User: The target is an IS110 family transposase, and the binder is a nanobody.

Target sequence: MEPVVGVDVAKGSSVIQAFQKRNEPVGKAIVIEHVASGFEQFTEVLGALQAETGVAPVVVLEATGHYHRALVSCLNRSGYTYYIVNPLPSNRAKGTQFTQS

Starting nanobody: QVQLVESGGGLVQAGGSLRLSCTASGRDISILAMAWFRQAPGKEREFLATVNWGSDKTYYMDSVKGRFTISRDKGKNTVYLQMDSLKPEDTAVYYCTAVRKYGGGKMYWGQGTQVTVSS

Folding the sequences together gives this model.
């Protein structure tokens, strides 16, 4: 089973949570700013999870609007697989629909 | 396009110490993280420790925390594993791995170095 990094994308910042497998979080959630140093921190989370598990993680971005554009650019440069999903109304659990990677 | 060479393995008595080294070489090496794994005969390959190349943040499996220390030398593209208080159950082939910054999920593995801990 592939490791996953969940990203809750907001204006100017995102909350990142790594999972070794579905429903098994690794470490605490972290907040990154949408600036160069925040994107470096994000890619370090991906690299560390990959190094620990031996498997490239999949990134799931929960976003509405356009706030995820810089993260997607970062992911395209690094080459990690990602999906962009819209949060369901009034739902904080899952059942999200994947759009691309 | 990245080659990893481990060294420092060998035979040591229980309670002893060893230091493993792994040097990355090749064209355009941009390392995101490096890690150590081991595999004992008949067992699955086991993660031990990792270090982030930029931030120097480390993470260890509980079974080795306090006994093993991972570190890196960015100038030499080298990761180390200092292994202290060695036990016979640490006997295994130890592997170095690397994740490239722009590698799209590609991992590189060394050939492995044997560590044998005698009682």
């Amino acid at each position: 089973m592939e490791p996953v990094v969940g990203v809750d994308v907001a204006k100017g910042s995102s909350v990142i949570q790594a999972f070794q497998k579905r429903n098994e979080p690794v470490g605490k959630a972290i907040v990154i700013e949408h600036v160069a140093s925040g994107f470096e921190q994000f890619t370090e989370v991906l690299g560390a999870l990959q190094a620990e598990t031996g498997v490239a993680p999949v990134v799931v971005l929960e976003a509405t609007g356009h706030y995820h554009r810089a993260l997607v650019s970062c992911l395209n440069r690094s080459g990690y697989t990602y999906y962009i999903v819209n949060p369901l109304p009034s739902n904080r659990a899952k059942g999200t629909q994947f759009t691309q990677s | 396009q990245v080659q990893l060479v481990e060294s420092g393995g060998g035979l040591v008595q229980a309670g002893g110490s060893l230091r493993l080294s792994c040097t990355a070489s090749g064209r355009d090496i941009s390392i995101l993280a490096m890690a150590w794994f081991r595999q004992a005969p008949g067992k699955e390959r086991e993660f031990l420790a990792t270090v982030n190349w930029g931030s120097d943040k480390t993470y260890y499996m509980d079974s080795v925390k306090g006994r093993f220390t991972i570190s890196r030398d960015k100038g030499k593209n080298t990761v180390y594993l200092q292994m202290d208080s060695l036990k016979p159950e640490d006997t295994a082939v130890y592997y170095c791995t690397a994740v490239r910054k722009y590698g799209g999920g590609k991992m590189y593995w060394g050939q492995g170095t044997q560590v044998t801990v005698s009682s």

All structures and binding changes here are computational predictions, not experimental observations.

The first trial is Met107→Gln in the nanobody's CDR3, numbering sequentially along each chain. The methionine rests against the target's Gln50 and Gly54. What happens?

Reply: Predicted binding is much stronger, and this design becomes the reference. Gln107 touches the same residues, while the binder's Phe37 gains contact with the target's Glu52. A polar amide may suit this spot at the end of a target helix better than a thioether does, though the contacts hardly explain so large a gain.

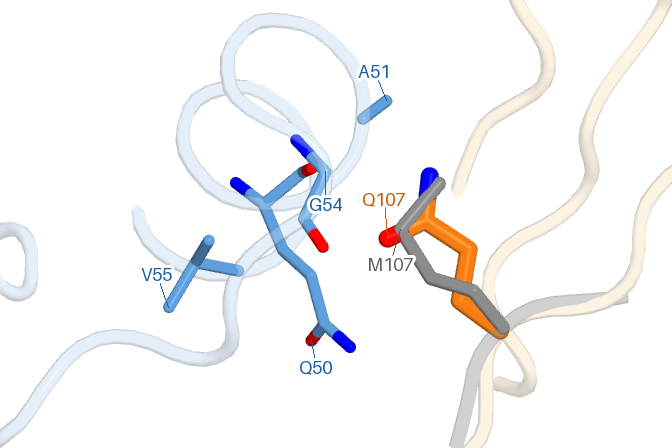
Met107→Gln, with the old side chain in gray, the new one in orange, and target residues Gln50, Ala51, Gly54 and Val55 in blue. These views use one predicted model apiece and draw its polar contacts as dashes; the text follows the consensus of the predictions, so the two can differ.

User: What about Thr50→Arg in CDR2? The threonine only grazes the target's Ala51.

Reply: Computed binding goes up, so the reference now carries both mutations. Arg50 lies against the target's Ala48 and Glu52 and forms a salt bridge with the glutamate. Hydrogen bonds also appear from the binder's Asn52 to the target's Glu44 and from the binder's Gln107 to the backbone of the target's Gln50, while the binder's Gly54 loses its backbone bond to Glu44. The likely advantage is a long, positive side chain that reaches a carboxylate beyond threonine's range.

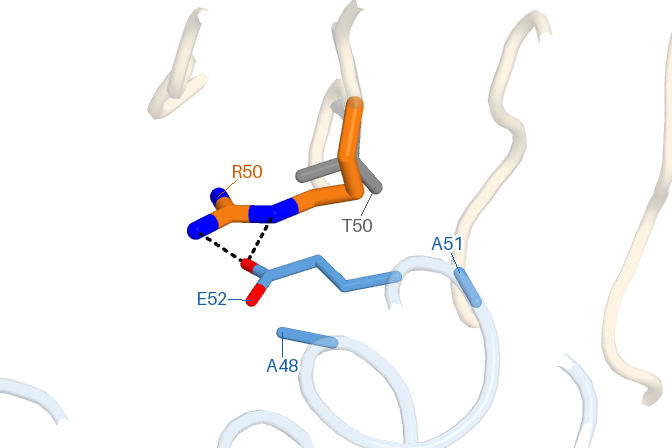
Thr50→Arg with the target's Ala48, Ala51 and Glu52.

User: Lys106 in CDR3 makes only faint contact with the target's Gln50. How does Lys106→Asn fare?

Reply: Predicted binding is essentially unchanged, and the reference keeps lysine. Asparagine's contact with Gln50 is just as faint, which suggests that neither length nor charge matters much here.

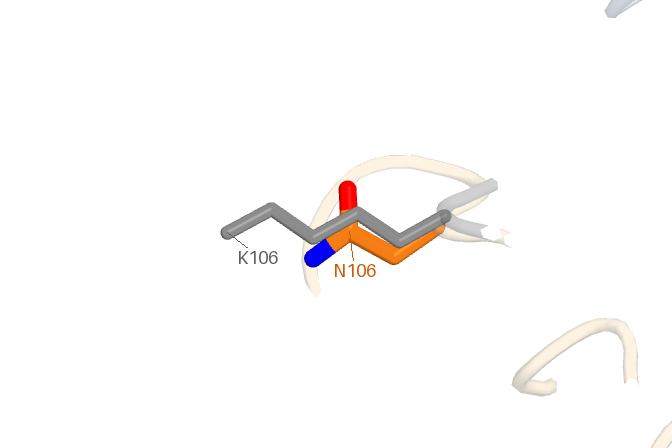
Lys106→Asn, with no target residue near enough to be drawn.

User: Leu32 in CDR1 sits against the target's Thr43 and Gly47. What does Leu32→Phe do?

Reply: It weakens predicted binding, so leucine stays. Phe32 keeps both contacts and also reaches the target's Tyr80. The contacts alone don't explain the loss, but a rigid ring may fit this helix surface less comfortably than leucine. Touching more of the target is not necessarily a gain.

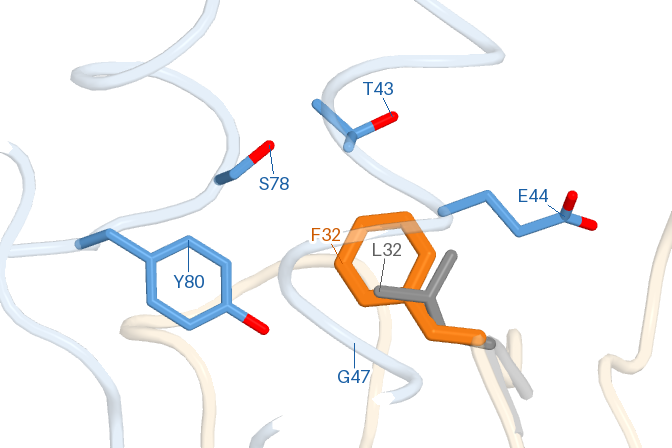
Leu32→Phe with target residues including Thr43, Gly47 and Tyr80.

User: Gly104 in CDR3 shares a backbone-to-backbone hydrogen bond with the target's Ser78. What comes of Gly104→Arg?

Reply: Computed binding holds about level, and the mutation is not carried forward. Arg104 makes the same bond, and the binder's Tyr102 settles against the target's Arg77. Since the bond uses only main-chain atoms, the side chain probably has little to contribute.

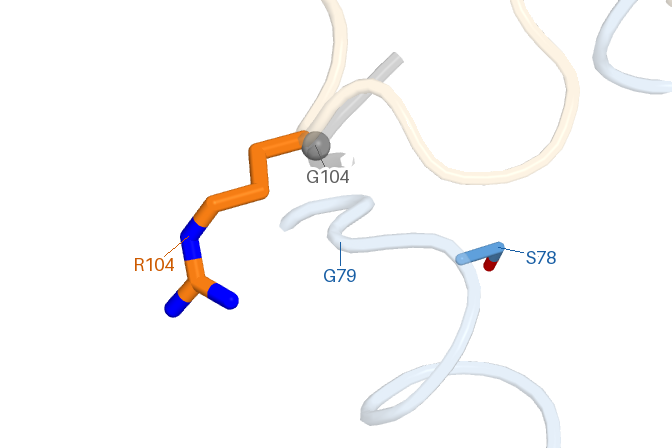
Gly104→Arg beside the target's Ser78 and Gly79.

User: And Tyr59→Ile in CDR2, where the tyrosine leans on the target's Glu52?

Reply: There is no real change in predicted binding, so the reference stands. Ile59 also contacts Glu52, and the binder's Gly54 regains its backbone hydrogen bond to the target's Glu44. Tyrosine's ring and hydroxyl both appear dispensable.

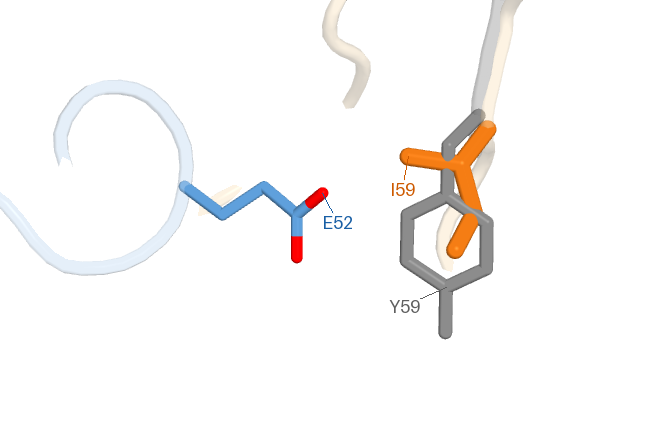
Tyr59→Ile next to the target's Glu52.

User: In the reference, Tyr102 of CDR3 just brushes the target's Arg77. What is the effect of Tyr102→Phe?

Reply: Predicted binding stays about the same, and tyrosine is retained. Phe102 lightly touches the target's Arg77 and Ser78. The mutation removes only the hydroxyl, which seems to add little.

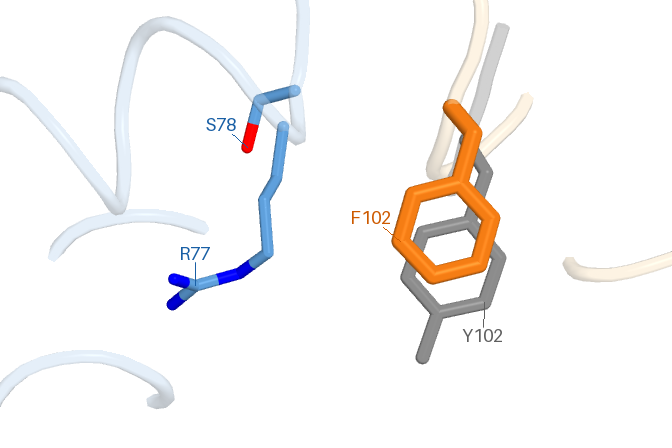
Tyr102→Phe with the target's Arg77 and Ser78.

User: Gly54 in CDR2 has a marginal contact with the target's Glu44. How does Gly54→Asn compare?

Reply: It leaves computed binding about where it is, and glycine stays. Asn54 skims the target's Glu40 and Glu44 without a steady hydrogen bond, so its amide is probably too peripheral to help.

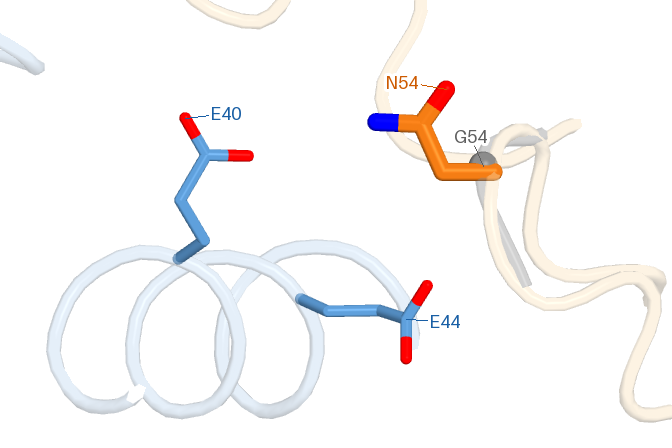
Gly54→Asn near the target's Glu40 and Glu44.

User: Val99 in CDR3 nestles against the target's Gln50 and Ala51. What happens with Val99→Ser?

Reply: Predicted binding is reduced, and the reference keeps valine. Ser99 touches the target's Gly47 and Gln50 and hydrogen-bonds to the Gly47 backbone, but lets go of Ala51. The binder's Phe37 also loses Ala51, and its Gln107 loses the bond to the Gln50 backbone. New contacts from the binder's Gly54, Lys101 and Tyr102 do not make up the difference. A small polar group is probably a poor substitute for valine's nonpolar fit against the alanine.

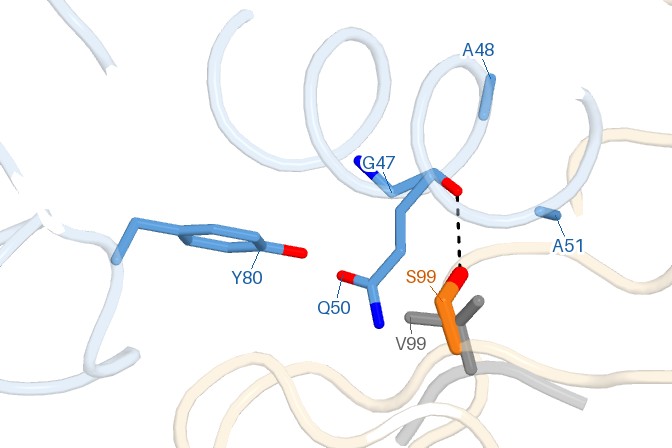
Val99→Ser with target residues including Gly47, Gln50 and Ala51.

User: Back at the binder's Tyr102, with its light touch on the target's Arg77, what does Tyr102→Gln give?

Reply: Much the same predicted binding, so the reference is unaltered. Gln102 makes only glancing contact with the target's Ser78, suggesting that an aromatic ring is not needed here.

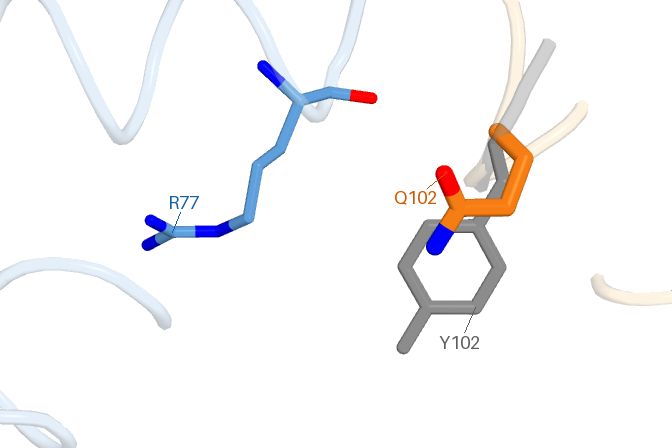
Tyr102→Gln alongside the target's Arg77.

User: Ala33 in CDR1 is just within reach of the target's Gly47, Ala48 and Ala51. How does Ala33→Met turn out?

Reply: Computed binding goes down, and alanine is kept. Met33 presses against those residues and the target's Glu44. However, the binder's Ala35 loses contact with Ala51, and its Asn52 loses both its packing and its hydrogen bond with Glu44. The longer side chain may act as a wedge, holding its neighbours away from the helix.

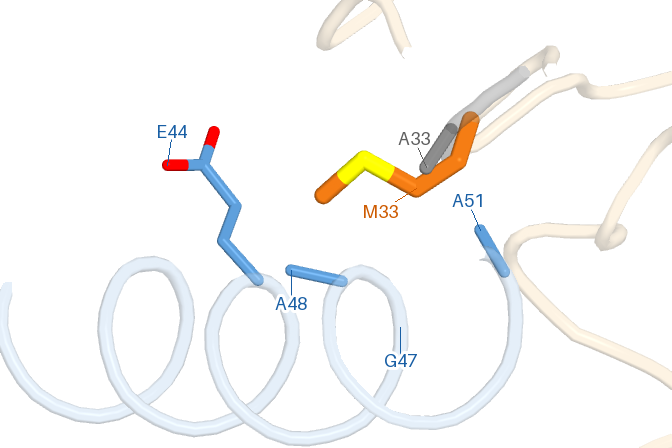
Ala33→Met with the target's Glu44, Gly47, Ala48 and Ala51.

User: Tyr102→Glu puts a negative charge where the binder's tyrosine grazes the target's Arg77. What is the result?

Reply: Predicted binding is effectively unchanged, and the mutation is dropped. Glu102 has no lasting contact with the target. No salt bridge forms despite the nearby arginine, perhaps because both charges remain well solvated.

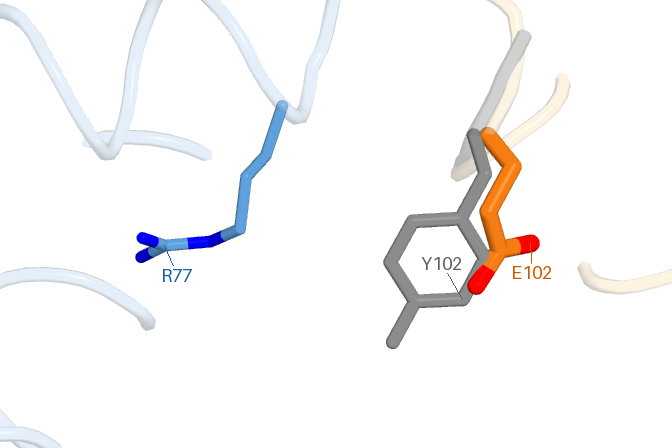
Tyr102→Glu and the target's Arg77.

User: Ile29 in CDR1 has no consistent contact with the target. What about Ile29→Leu?

Reply: Computed binding hardly moves, so isoleucine remains. Leu29 is likewise out of contact, which probably explains why the swap is tolerated. The binder's Phe37 loses its contact with the target's Ala51 at no evident cost.

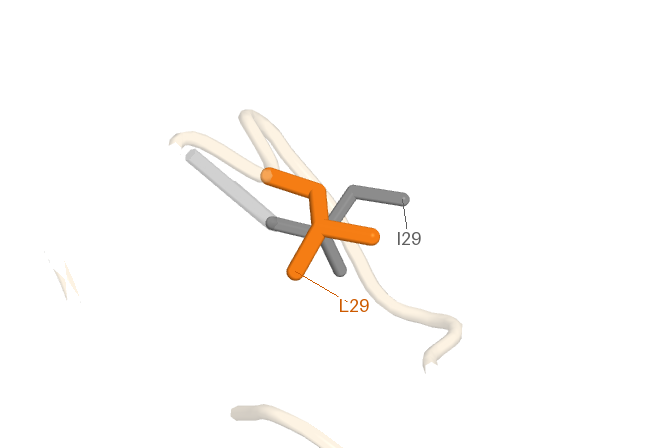
Ile29→Leu, with no target residue close enough to show.

User: Tyr102→Trp enlarges the binder's ring that brushes the target's Arg77. How does that trial go?

Reply: Predicted binding is neither stronger nor weaker, and the reference stays. Trp102 does lie more fully against Arg77, but that contact seems to be worth little.

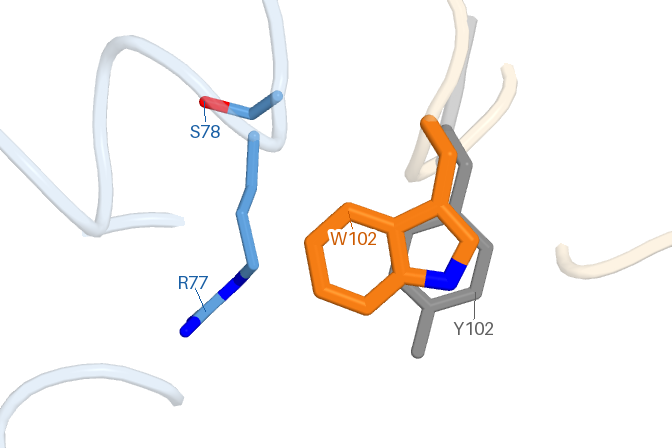
Tyr102→Trp beside the target's Arg77 and Ser78.

User: The binder's Arg50 contacts the target's Ala48 and forms a salt bridge with its Glu52. What follows from Arg50→Gln?

Reply: Predicted binding is weaker, so arginine stays. Gln50 of the binder touches the target's Ala48 and Ala51 and hydrogen-bonds to the Glu52 backbone, but the salt bridge is gone. The binder also loses the Phe37 contact with Ala51, the Tyr59 contact with Glu52, and the Asn52 hydrogen bond to the target's Glu44. With both threonine and glutamine behind arginine, the charge pair is the likely difference.

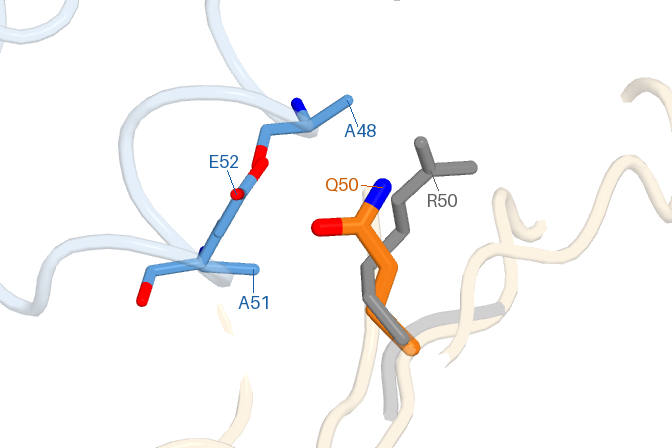
Arg50→Gln with the target's Ala48, Ala51 and Glu52.

User: The backbone of Gly105 in CDR3 hydrogen-bonds to the target's Gln50 and to the main chain of its Ser78. What does Gly105→Ser change?

Reply: Computed binding is about the same, and glycine is retained. Ser105 keeps the bond to Gln50, loses the one to Ser78 and meets the target's Tyr80, while the binder's Gln107 no longer rests against Gln50. The gains and losses may roughly cancel.

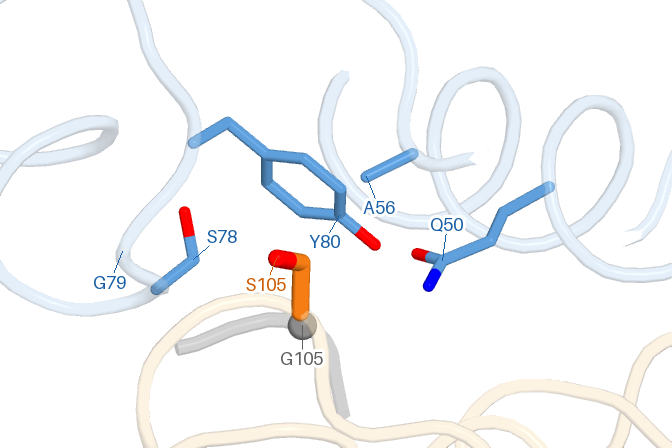
Gly105→Ser with target residues including Gln50, Ser78 and Tyr80.

User: Tyr102→Gly removes the binder's side chain that skims the target's Arg77. What happens then?

Reply: Predicted binding shows no clear shift, and the reference keeps tyrosine. Gly102 has slight contact with the target's Arg77 and Ser78. Since phenylalanine, glutamine, glutamate, tryptophan and glycine all fare alike, this side chain appears to carry little of the interface.

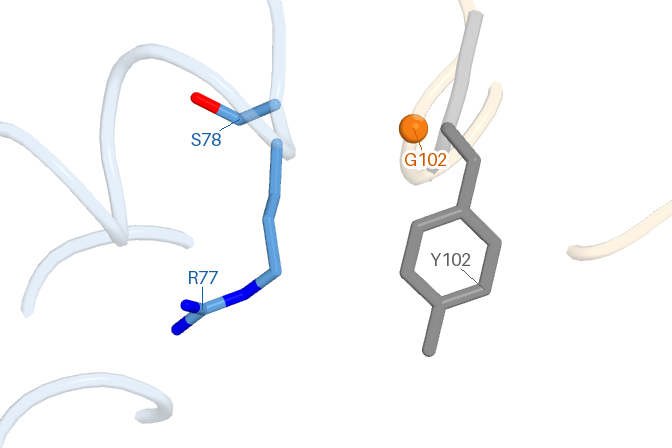
Tyr102→Gly near the target's Arg77 and Ser78.

User: What about Val99→Asn, replacing the binder's valine that sits against the target's Gln50 and Ala51?

Reply: Computed binding goes down sharply, and valine stays. Asn99 keeps contact with Gln50 and hydrogen-bonds to the backbone of the target's Gly47, but loses Ala51, as does the binder's Phe37. The binder's Asn52 and Gln107 lose their hydrogen bonds to the target, although its Arg50 and Tyr102 gain contacts. As with serine, a polar group probably suits this nonpolar spot poorly, and the larger amide may be harder still to fit and to strip of water.

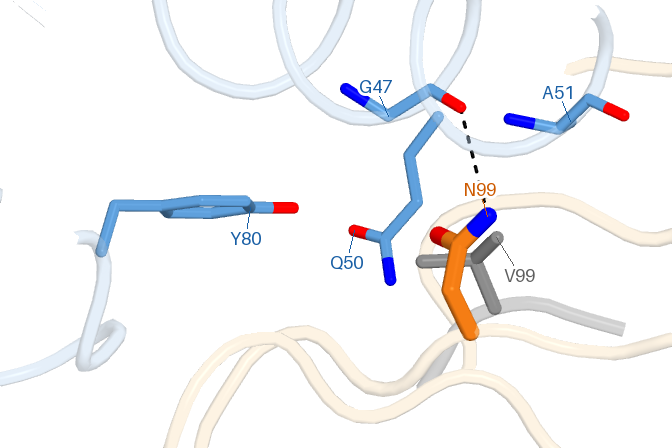
Val99→Asn with the target's Gly47, Gln50, Ala51 and Tyr80.

User: Which design is best overall, and what does this target want from a binder?

Reply: The best design carries Met107→Gln and Thr50→Arg. Its predicted binding is much stronger than the starting nanobody's, and its interface is modelled with confidence.

Final nanobody: QVQLVESGGGLVQAGGSLRLSCTASGRDISILAMAWFRQAPGKEREFLARVNWGSDKTYYMDSVKGRFTISRDKGKNTVYLQMDSLKPEDTAVYYCTAVRKYGGGKQYWGQGTQVTVSS

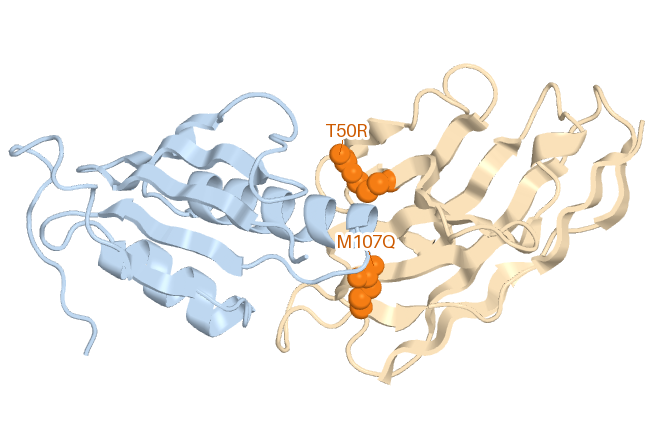
The whole final complex, with the target in pale blue, the binder in pale orange, and the binder's mutated Arg50 and Gln107 side chains as orange spheres.

The predictions favor a binder that covers the target's helix from Thr43 to Glu52 with compact nonpolar side chains and places polar partners around them. At binder position 50 they favor a long, positive side chain, arginine, paired with the target's Glu52. At position 107 they favor glutamine over methionine, beside the target's Gln50 and Gly54.

The close fit comes from the binder's Val99, Leu32 and small Ala33, facing the stretch around the target's Gly47 and Ala51. The binder's Ala35, Phe37 and Phe47 add packing, and its Asn52 and Ser55 hydrogen-bond to the target's Glu44, though no trial tests these positions. Binder positions 104 and 105 engage the target through their backbones.

The changes to avoid are polar residues at binder position 99, added bulk at 32 or 33, and loss of the positive charge at 50. The mutations tried at 29, 54, 59, 102, 104, 105 and 106 leave predicted binding about the same, so those positions appear to allow variation while offering little gain.